# Mutating a nanobody against a HIRAN domain-containing protein

The starting design is a nanobody that sits against a largely helical face of a HIRAN domain-containing protein from Actinomycetes. All structures and changes in binding here come from computation, not experiment.

Target sequence: MGEANAYVRFQGTVRSPRGHFPGVFALVNNLAREGKLTAEQERFRRAGNDWYDAAYTDPSTVDPSVYDDRVNPGAVAWFKPTAVGLIARVGGYLEILAAHGVDCRLLRSADPGRVVYEDAHQVVVVPYERLAHLRL

Starting nanobody: QVQLVESGGGLVQVGGSLRLSCVVSGSVSIYATMGWYRQAPGKRREMVADILSDGSANYAGSVKGRFTISRDNAKKTSYLQMNNVKPEDTGVYYCRLLGLYEYWGQGTQVTVSS

Structure prediction before any mutation:
Amino acid sequence: MGEANAYVRFQGTVRSPRGHFPGVFALVNNLAREGKLTAEQERFRRAGNDWYDAAYTDPSTVDPSVYDDRVNPGAVAWFKPTAVGLIARVGGYLEILAAHGVDCRLLRSADPGRVVYEDAHQVVVVPYERLAHLRL
Amino acid sequence: QVQLVESGGGLVQVGGSLRLSCVVSGSVSIYATMGWYRQAPGKRREMVADILSDGSANYAGSVKGRFTISRDNAKKTSYLQMNNVKPEDTGVYYCRLLGLYEYWGQGTQVTVSS
């Protein structure tokens, strides 16, 4: 019953130079690249990133073209609603973003775009806004 | 020092209701995920429900439609409303706080009797 509701994505409110809204992980990693994280936040980020790398699949290791803008323009990943453990651990990342005044929103959608990759925990989609000009 | 204190456990009849509370003391972020887990004898601890800071909740399939998680960020408290309880709901219920650190409560016993 709950699985039928919605996919989940956490993303920023400011478009990147490539025109996408970056996901929660990209936002925190960017703060790290800018040298803004405290030692505590950086320790959490490294351990959290390692945990996610072990917990579910990076889609690009299965399909090397999945995030290629020429093939799948604007492709982004959404958690399945059943991926509750993956979703729960986002809280620490949100804590970091809030401490730095970076907005991050939870989106829920039953149909977030054209699915180009799927596994047990996630889908990667091309957002419908990127496909709108192809509808004739 | 962060402490999680559960309350509201006890004996409840099949089909009855029970409300658990978890109060967090100490300095913690409202952005940490609050959750409830349970463990029956001889089984692994399992997720029951999670709630994010904005009130967005997720549930284990076995409790969906019967249990409701909520949180009060100002009081640093989460609640688990257990309705239409079944014998399989018997176990120790643990509060979890997951942010930069992971914290667990001591647990509160819930026993469902016929």

Numbering runs sequentially along each chain, not by an antibody scheme. In the nanobody's CDR1, Ser29 and Tyr31 lie against the target helix bearing Glu95, while Thr33 hydrogen-bonds to the backbone of target Ala88. In CDR2, Leu52, Ser56 and Asn58 meet target Phe10, Arg108 and Val84, respectively. CDR3 places Leu100 between target helices and Tyr101 against target Glu40.

Each variant is compared with the parent sequence, the best design so far.

## G99A and Y101T

This CDR3 pair is predicted to weaken binding. In the parent, binder Gly99 grazes target Phe44, Gly91, Gly92 and Glu95, and Tyr101 hydrogen-bonds to Glu40. The variant cannot be placed reliably. Alanine may crowd the helix, or threonine may fall short of Glu40.

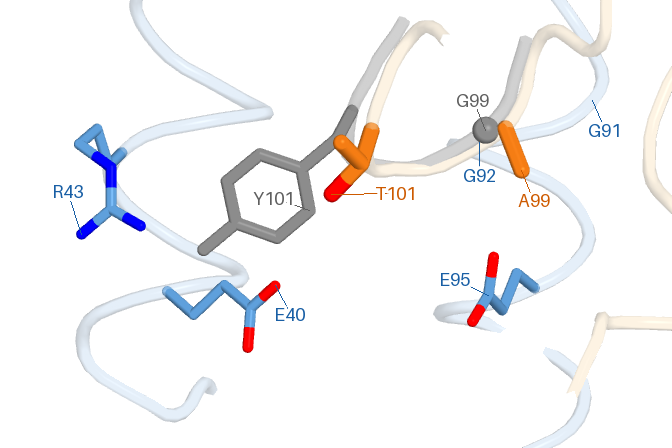
G99A and Y101T near target Glu40, Gly91, Gly92 and Glu95, with old side chains gray, new ones orange and target residues blue. Only one of the repeated predictions is pictured each time, with dashes for its possible hydrogen bonds; the discussion ignores those that don't recur across predictions.

## L100M and Y101K

Together, L100M and Y101K are predicted to boost binding greatly. Binder Met100 keeps leucine's contacts with target Glu40, Phe44, Glu95 and Ile96, including a backbone hydrogen bond to Glu95, and adds Gln41 and Gly92. Binder Lys101 replaces tyrosine's hydrogen bond to Glu40 with a salt bridge, pairing opposite charges. This variant becomes the parent sequence.

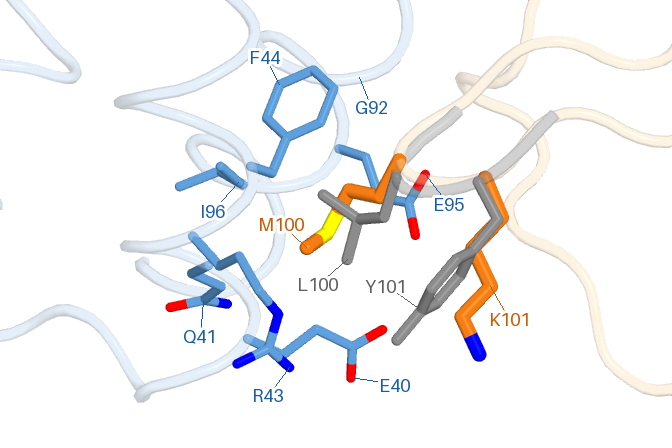
L100M and Y101K with target Glu40, Gln41, Phe44, Glu95 and Ile96.

## M100L

Restoring leucine is predicted to be harmless, with no clear gain. Binder Leu100 makes all of methionine's contacts except the one with target Gln41. Since this variant differs from the start only by Y101K, the lysine appears to explain the previous gain. The parent keeps Met100.

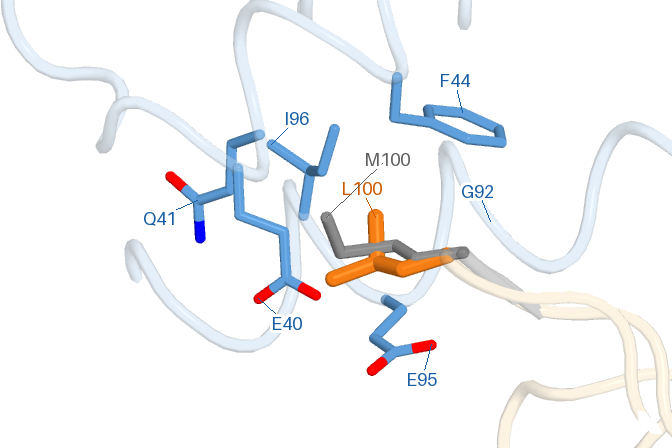
M100L among target Gln41, Phe44, Gly92, Glu95 and Ile96.

## N58G and G99P

This variant scores far below the parent and has no dependable modelled position. Glycine removes the binder side chain that touches target Val84, while proline puts a rigid ring where Gly99 approaches the helix. Either could be responsible.

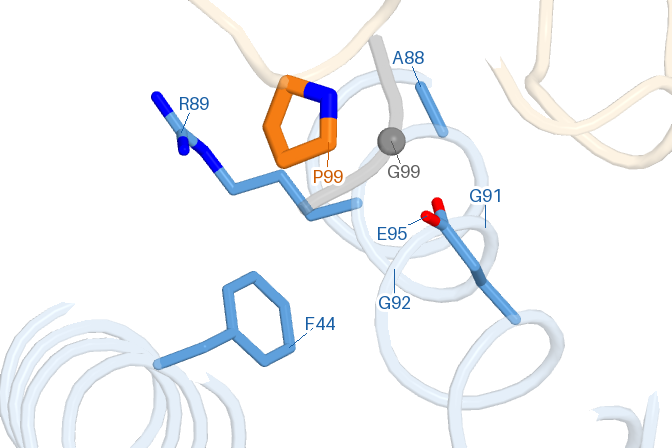
G99P near target Phe44, Gly91, Gly92 and Glu95, with the variant overlaid on the parent's pose.

## Y31I and L52F

These two mutations are expected to hurt. Binder Ile31 still touches target Leu94, Glu95 and Ala98, and Phe52 adds Leu106 to leucine's partners, Phe10 and Ile87. The contacts do not explain the decline.

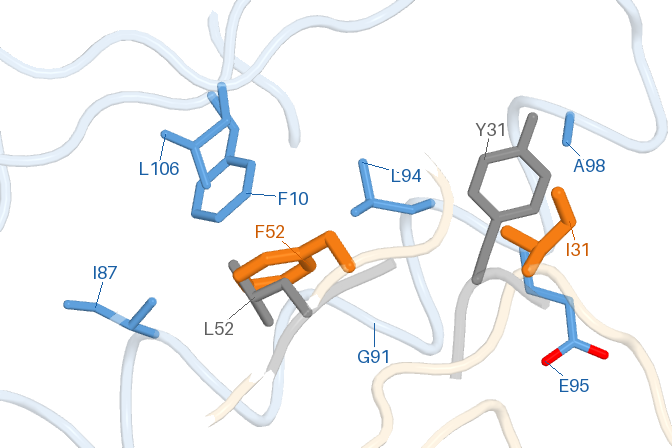
Y31I and L52F beside target Phe10, Ile87, Leu94, Glu95, Ala98 and Leu106.

## K101N

K101N alone is predicted to diminish binding sharply. The salt bridge disappears, and the shorter, neutral asparagine only brushes target Glu40. This supports the inference that binder position 101 benefits from a long, positively charged side chain.

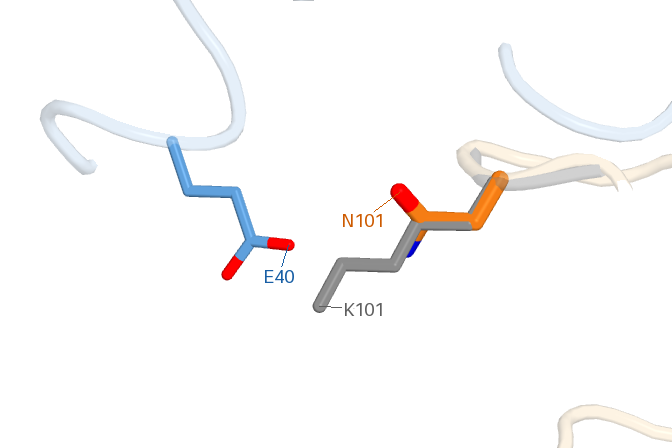
K101N opposite target Glu40.

## L52F and S56D

This CDR2 pair is predicted to be very harmful. Binder Leu52 normally rests against target Phe10 and Ile87, and Ser56 hydrogen-bonds to Arg108. Although aspartate could in principle pair with that arginine, no reliable complex emerges, and the cause remains unclear.

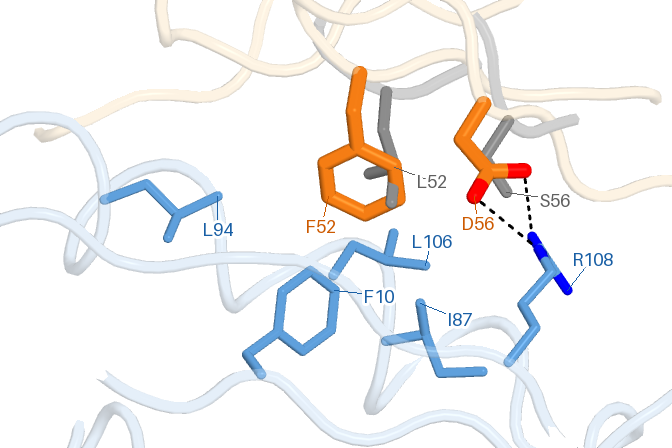
L52F and S56D near target Phe10, Ile87, Leu106 and Arg108.

## S56Y and M100W

The variant with both aromatic mutations scores far below the parent. Binder Tyr56 spreads over target Val8, Ile87, Leu106 and Arg108 but lacks serine's hydrogen bond. Binder Trp100 loses Phe44, Gly92, Ile96 and the backbone bond to Glu95, suggesting that its ring is too bulky to settle between the helices. Both changes may contribute.

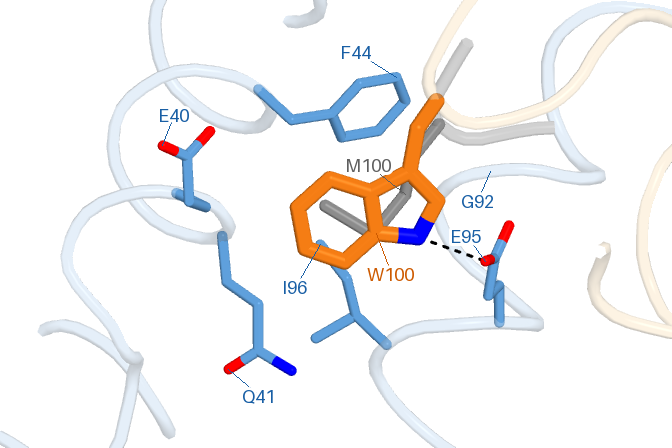
M100W with target Glu40, Phe44, Glu95 and Ile96.

## S29Y and R96Y

Combining these mutations is predicted to weaken binding. Replacing binder Arg96 removes a like charge near target Arg89, but Tyr96 finds no lasting partner. Binder Tyr29 trades Glu95 for Leu94 and Ala98, the nanobody moves, and its Tyr31 loses all three contacts. The new ring may displace its neighbour.

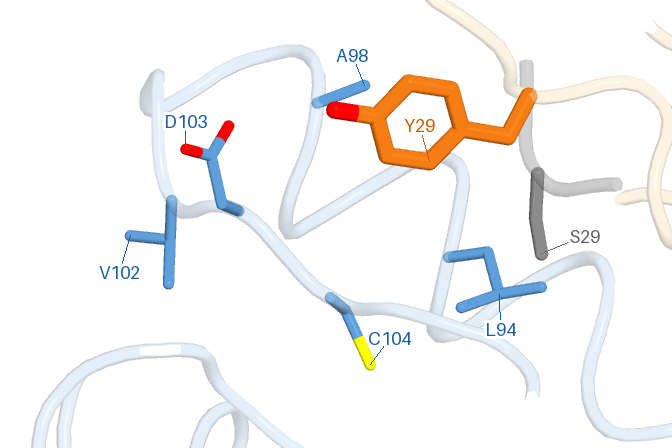
S29Y near target Leu94 and Ala98, with the parent overlaid on the new pose.

## G99N and K101N

This pair is expected to hurt badly, and its placement on the target is uncertain. It removes the lysine that bridges to target Glu40 and enlarges binder Gly99 beside the helix. K101N is already very costly alone, so little can be concluded about G99N.

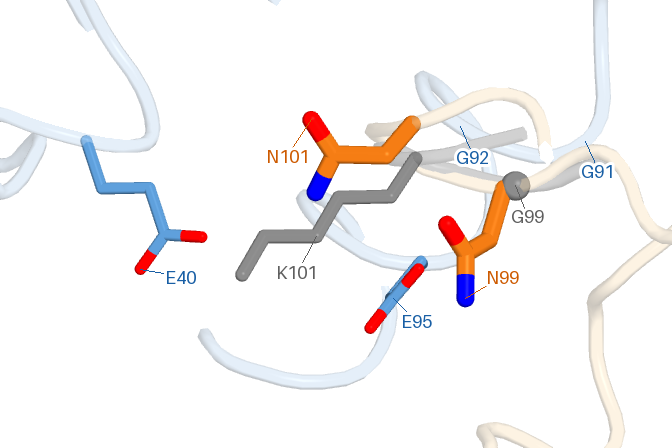
G99N and K101N near target Glu40, Gly91, Gly92 and Glu95.

## S29G and R96Y

A steep drop in binding is predicted for this combination. Binder Gly29 gives up target Glu95, and Tyr96 again makes no persistent contact. The nanobody repositions, separating its Met47 from target Val84 and its Leu52 from Phe10. Both R96Y variants move, so Arg96 may help maintain the binder's shape, though it is never mutated alone.

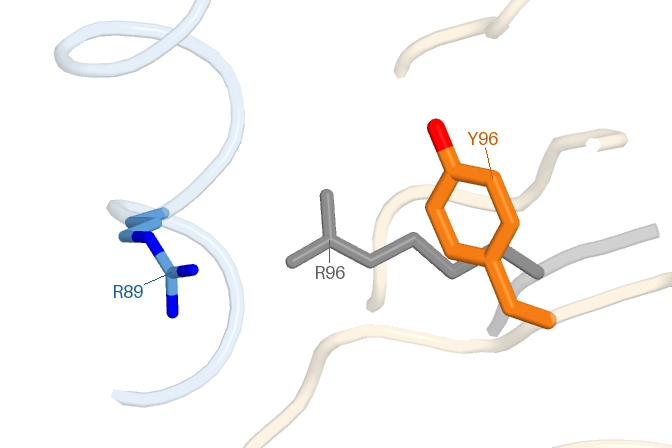
R96Y and target Arg89.

## D54G

This single CDR2 mutation is predicted to weaken binding severely. Binder Asp54 only skims target Leu106, yet with glycine the nanobody sits differently, losing the Met100 contact with target Ile96 and the Lys101 salt bridge to Glu40. Aspartate may hold the loop in a shape that orients the whole binder.

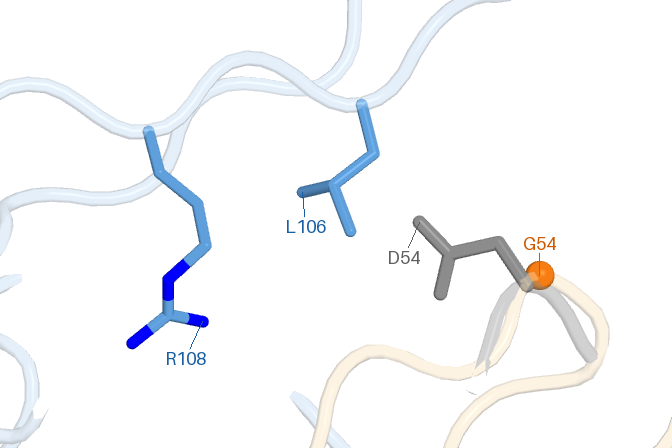
D54G beside target Leu106 and Arg108.

## D54A and M100S

This variant falls far below the parent in the predictions, with no trustworthy binding arrangement. It removes binder Asp54 and puts a small, polar serine where Met100 reaches target Phe44 and Ile96. Either loss could account for the result.

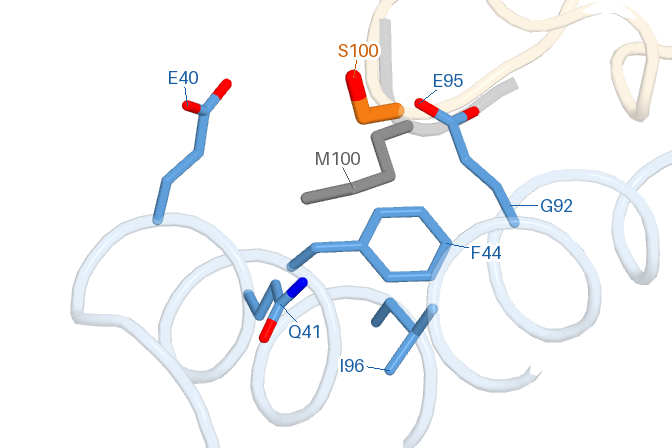
M100S near target Phe44, Glu95 and Ile96, with the variant overlaid on the parent's pose.

## N58Y

N58Y is predicted to strengthen binding greatly. Where binder Asn58 touches only target Val84, tyrosine also reaches Ile87. Its ring probably covers this hydrophobic patch better than a small amide, outweighing a lost contact between binder Tyr31 and target Glu95. The variant becomes the parent sequence.

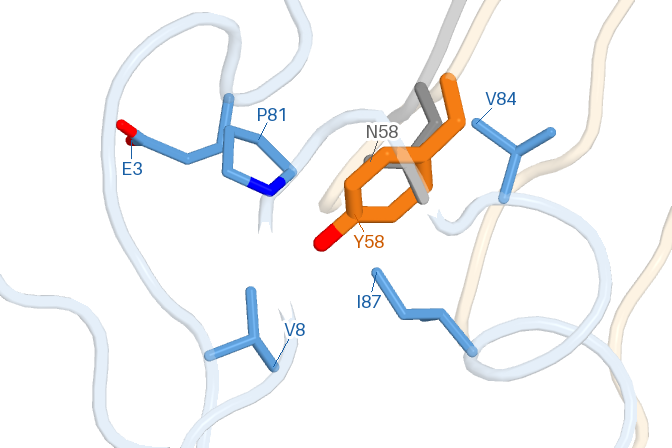
N58Y near target Val8, Pro81, Val84 and Ile87.

## T33P and D54S

These mutations are predicted to be very harmful, leaving the complex poorly defined. Proline lacks the hydroxyl of binder Thr33, the residue that hydrogen-bonds to the backbone of target Ala88. In this parent, binder Asp54 contacts Leu106 and forms a salt bridge with Arg108, which serine cannot reproduce. Their separate costs are unknown.

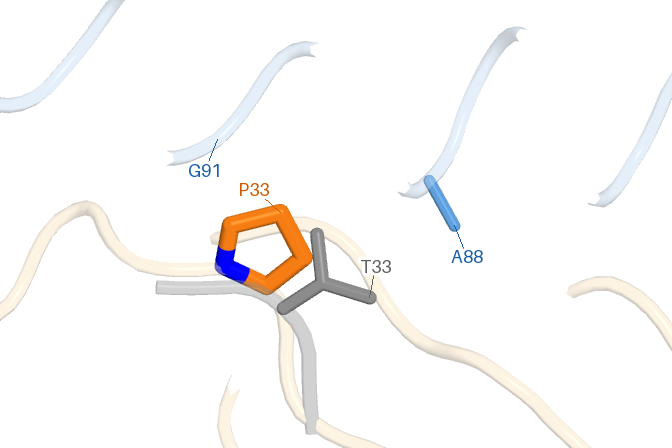
T33P beside target Ala88 and Gly91.

## S53F and Y58F

This CDR2 pair is expected to help. Binder Ser53 has no consistent partner, whereas Phe53 reaches target Leu94. Binder Phe58 retains Val84 and Ile87 and adds Val8, so tyrosine's hydroxyl seems dispensable. Both rings plausibly bury more hydrophobic surface, though neither can be credited alone. Both enter the parent sequence.

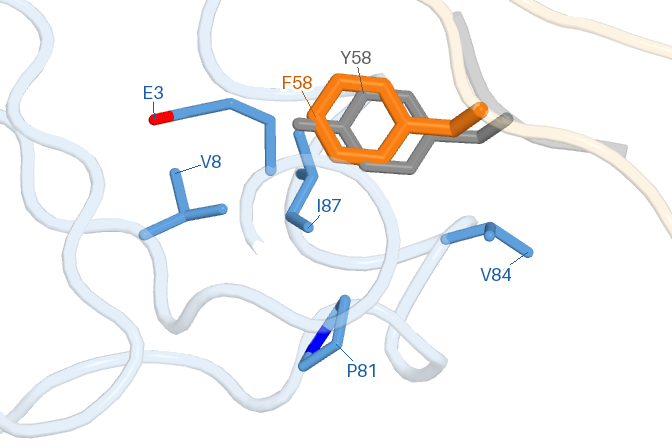
Y58F with target Val8, Pro81, Val84 and Ile87.

## S29G and S56Q

The variant carrying S29G and S56Q scores below the parent. Binder Gly29 loses target Glu95, and Gln56 lies against Arg108 without serine's hydrogen bond. Either loss may matter, and both serines stay.

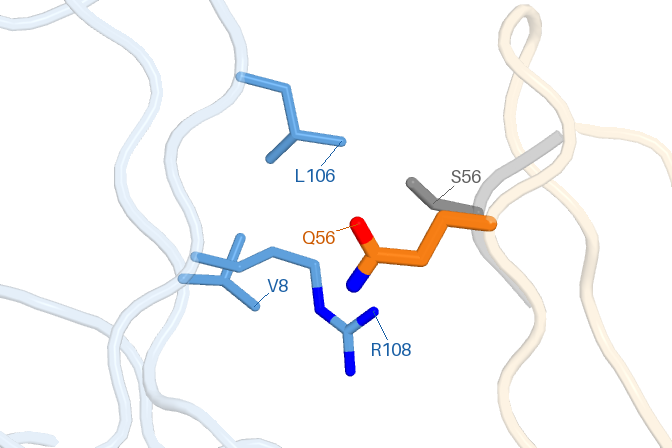
S56Q near target Val8, Leu106 and Arg108.

## The final design

The best design carries S53F, N58F, L100M and Y101K. It scores far above the start, and its interface is modelled with confidence.

Final sequence: QVQLVESGGGLVQVGGSLRLSCVVSGSVSIYATMGWYRQAPGKRREMVADILFDGSAFYAGSVKGRFTISRDNAKKTSYLQMNNVKPEDTGVYYCRLLGMKEYWGQGTQVTVSS

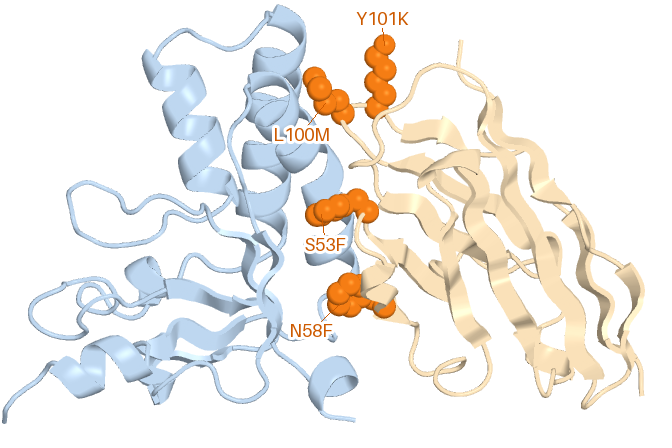
The final complex, with the target pale blue, the nanobody pale orange and side chains that differ from the start shown as orange spheres.

## What this target wants from a binder

The predictions most clearly favor lysine at binder position 101, opposite target Glu40, and an aromatic ring at 58, over Val84 and Ile87. Position 100 suits methionine or leucine, reaching Phe44 and Ile96 while its backbone bonds to Glu95. Phenylalanine at 53, against Leu94, is favored in combination with Phe58.

The predictions also favor keeping binder Asp54 and avoiding a short, neutral residue at 101. Evidence from paired mutations is weaker, but supports retaining Ser29 and Tyr31 along the Glu95 helix, Leu52 against Phe10, and the hydrogen bonds of Thr33 and Ser56. It likewise argues against enlarging Gly99, placing tryptophan or serine at 100, or swapping Arg96 for tyrosine just to relieve a like charge.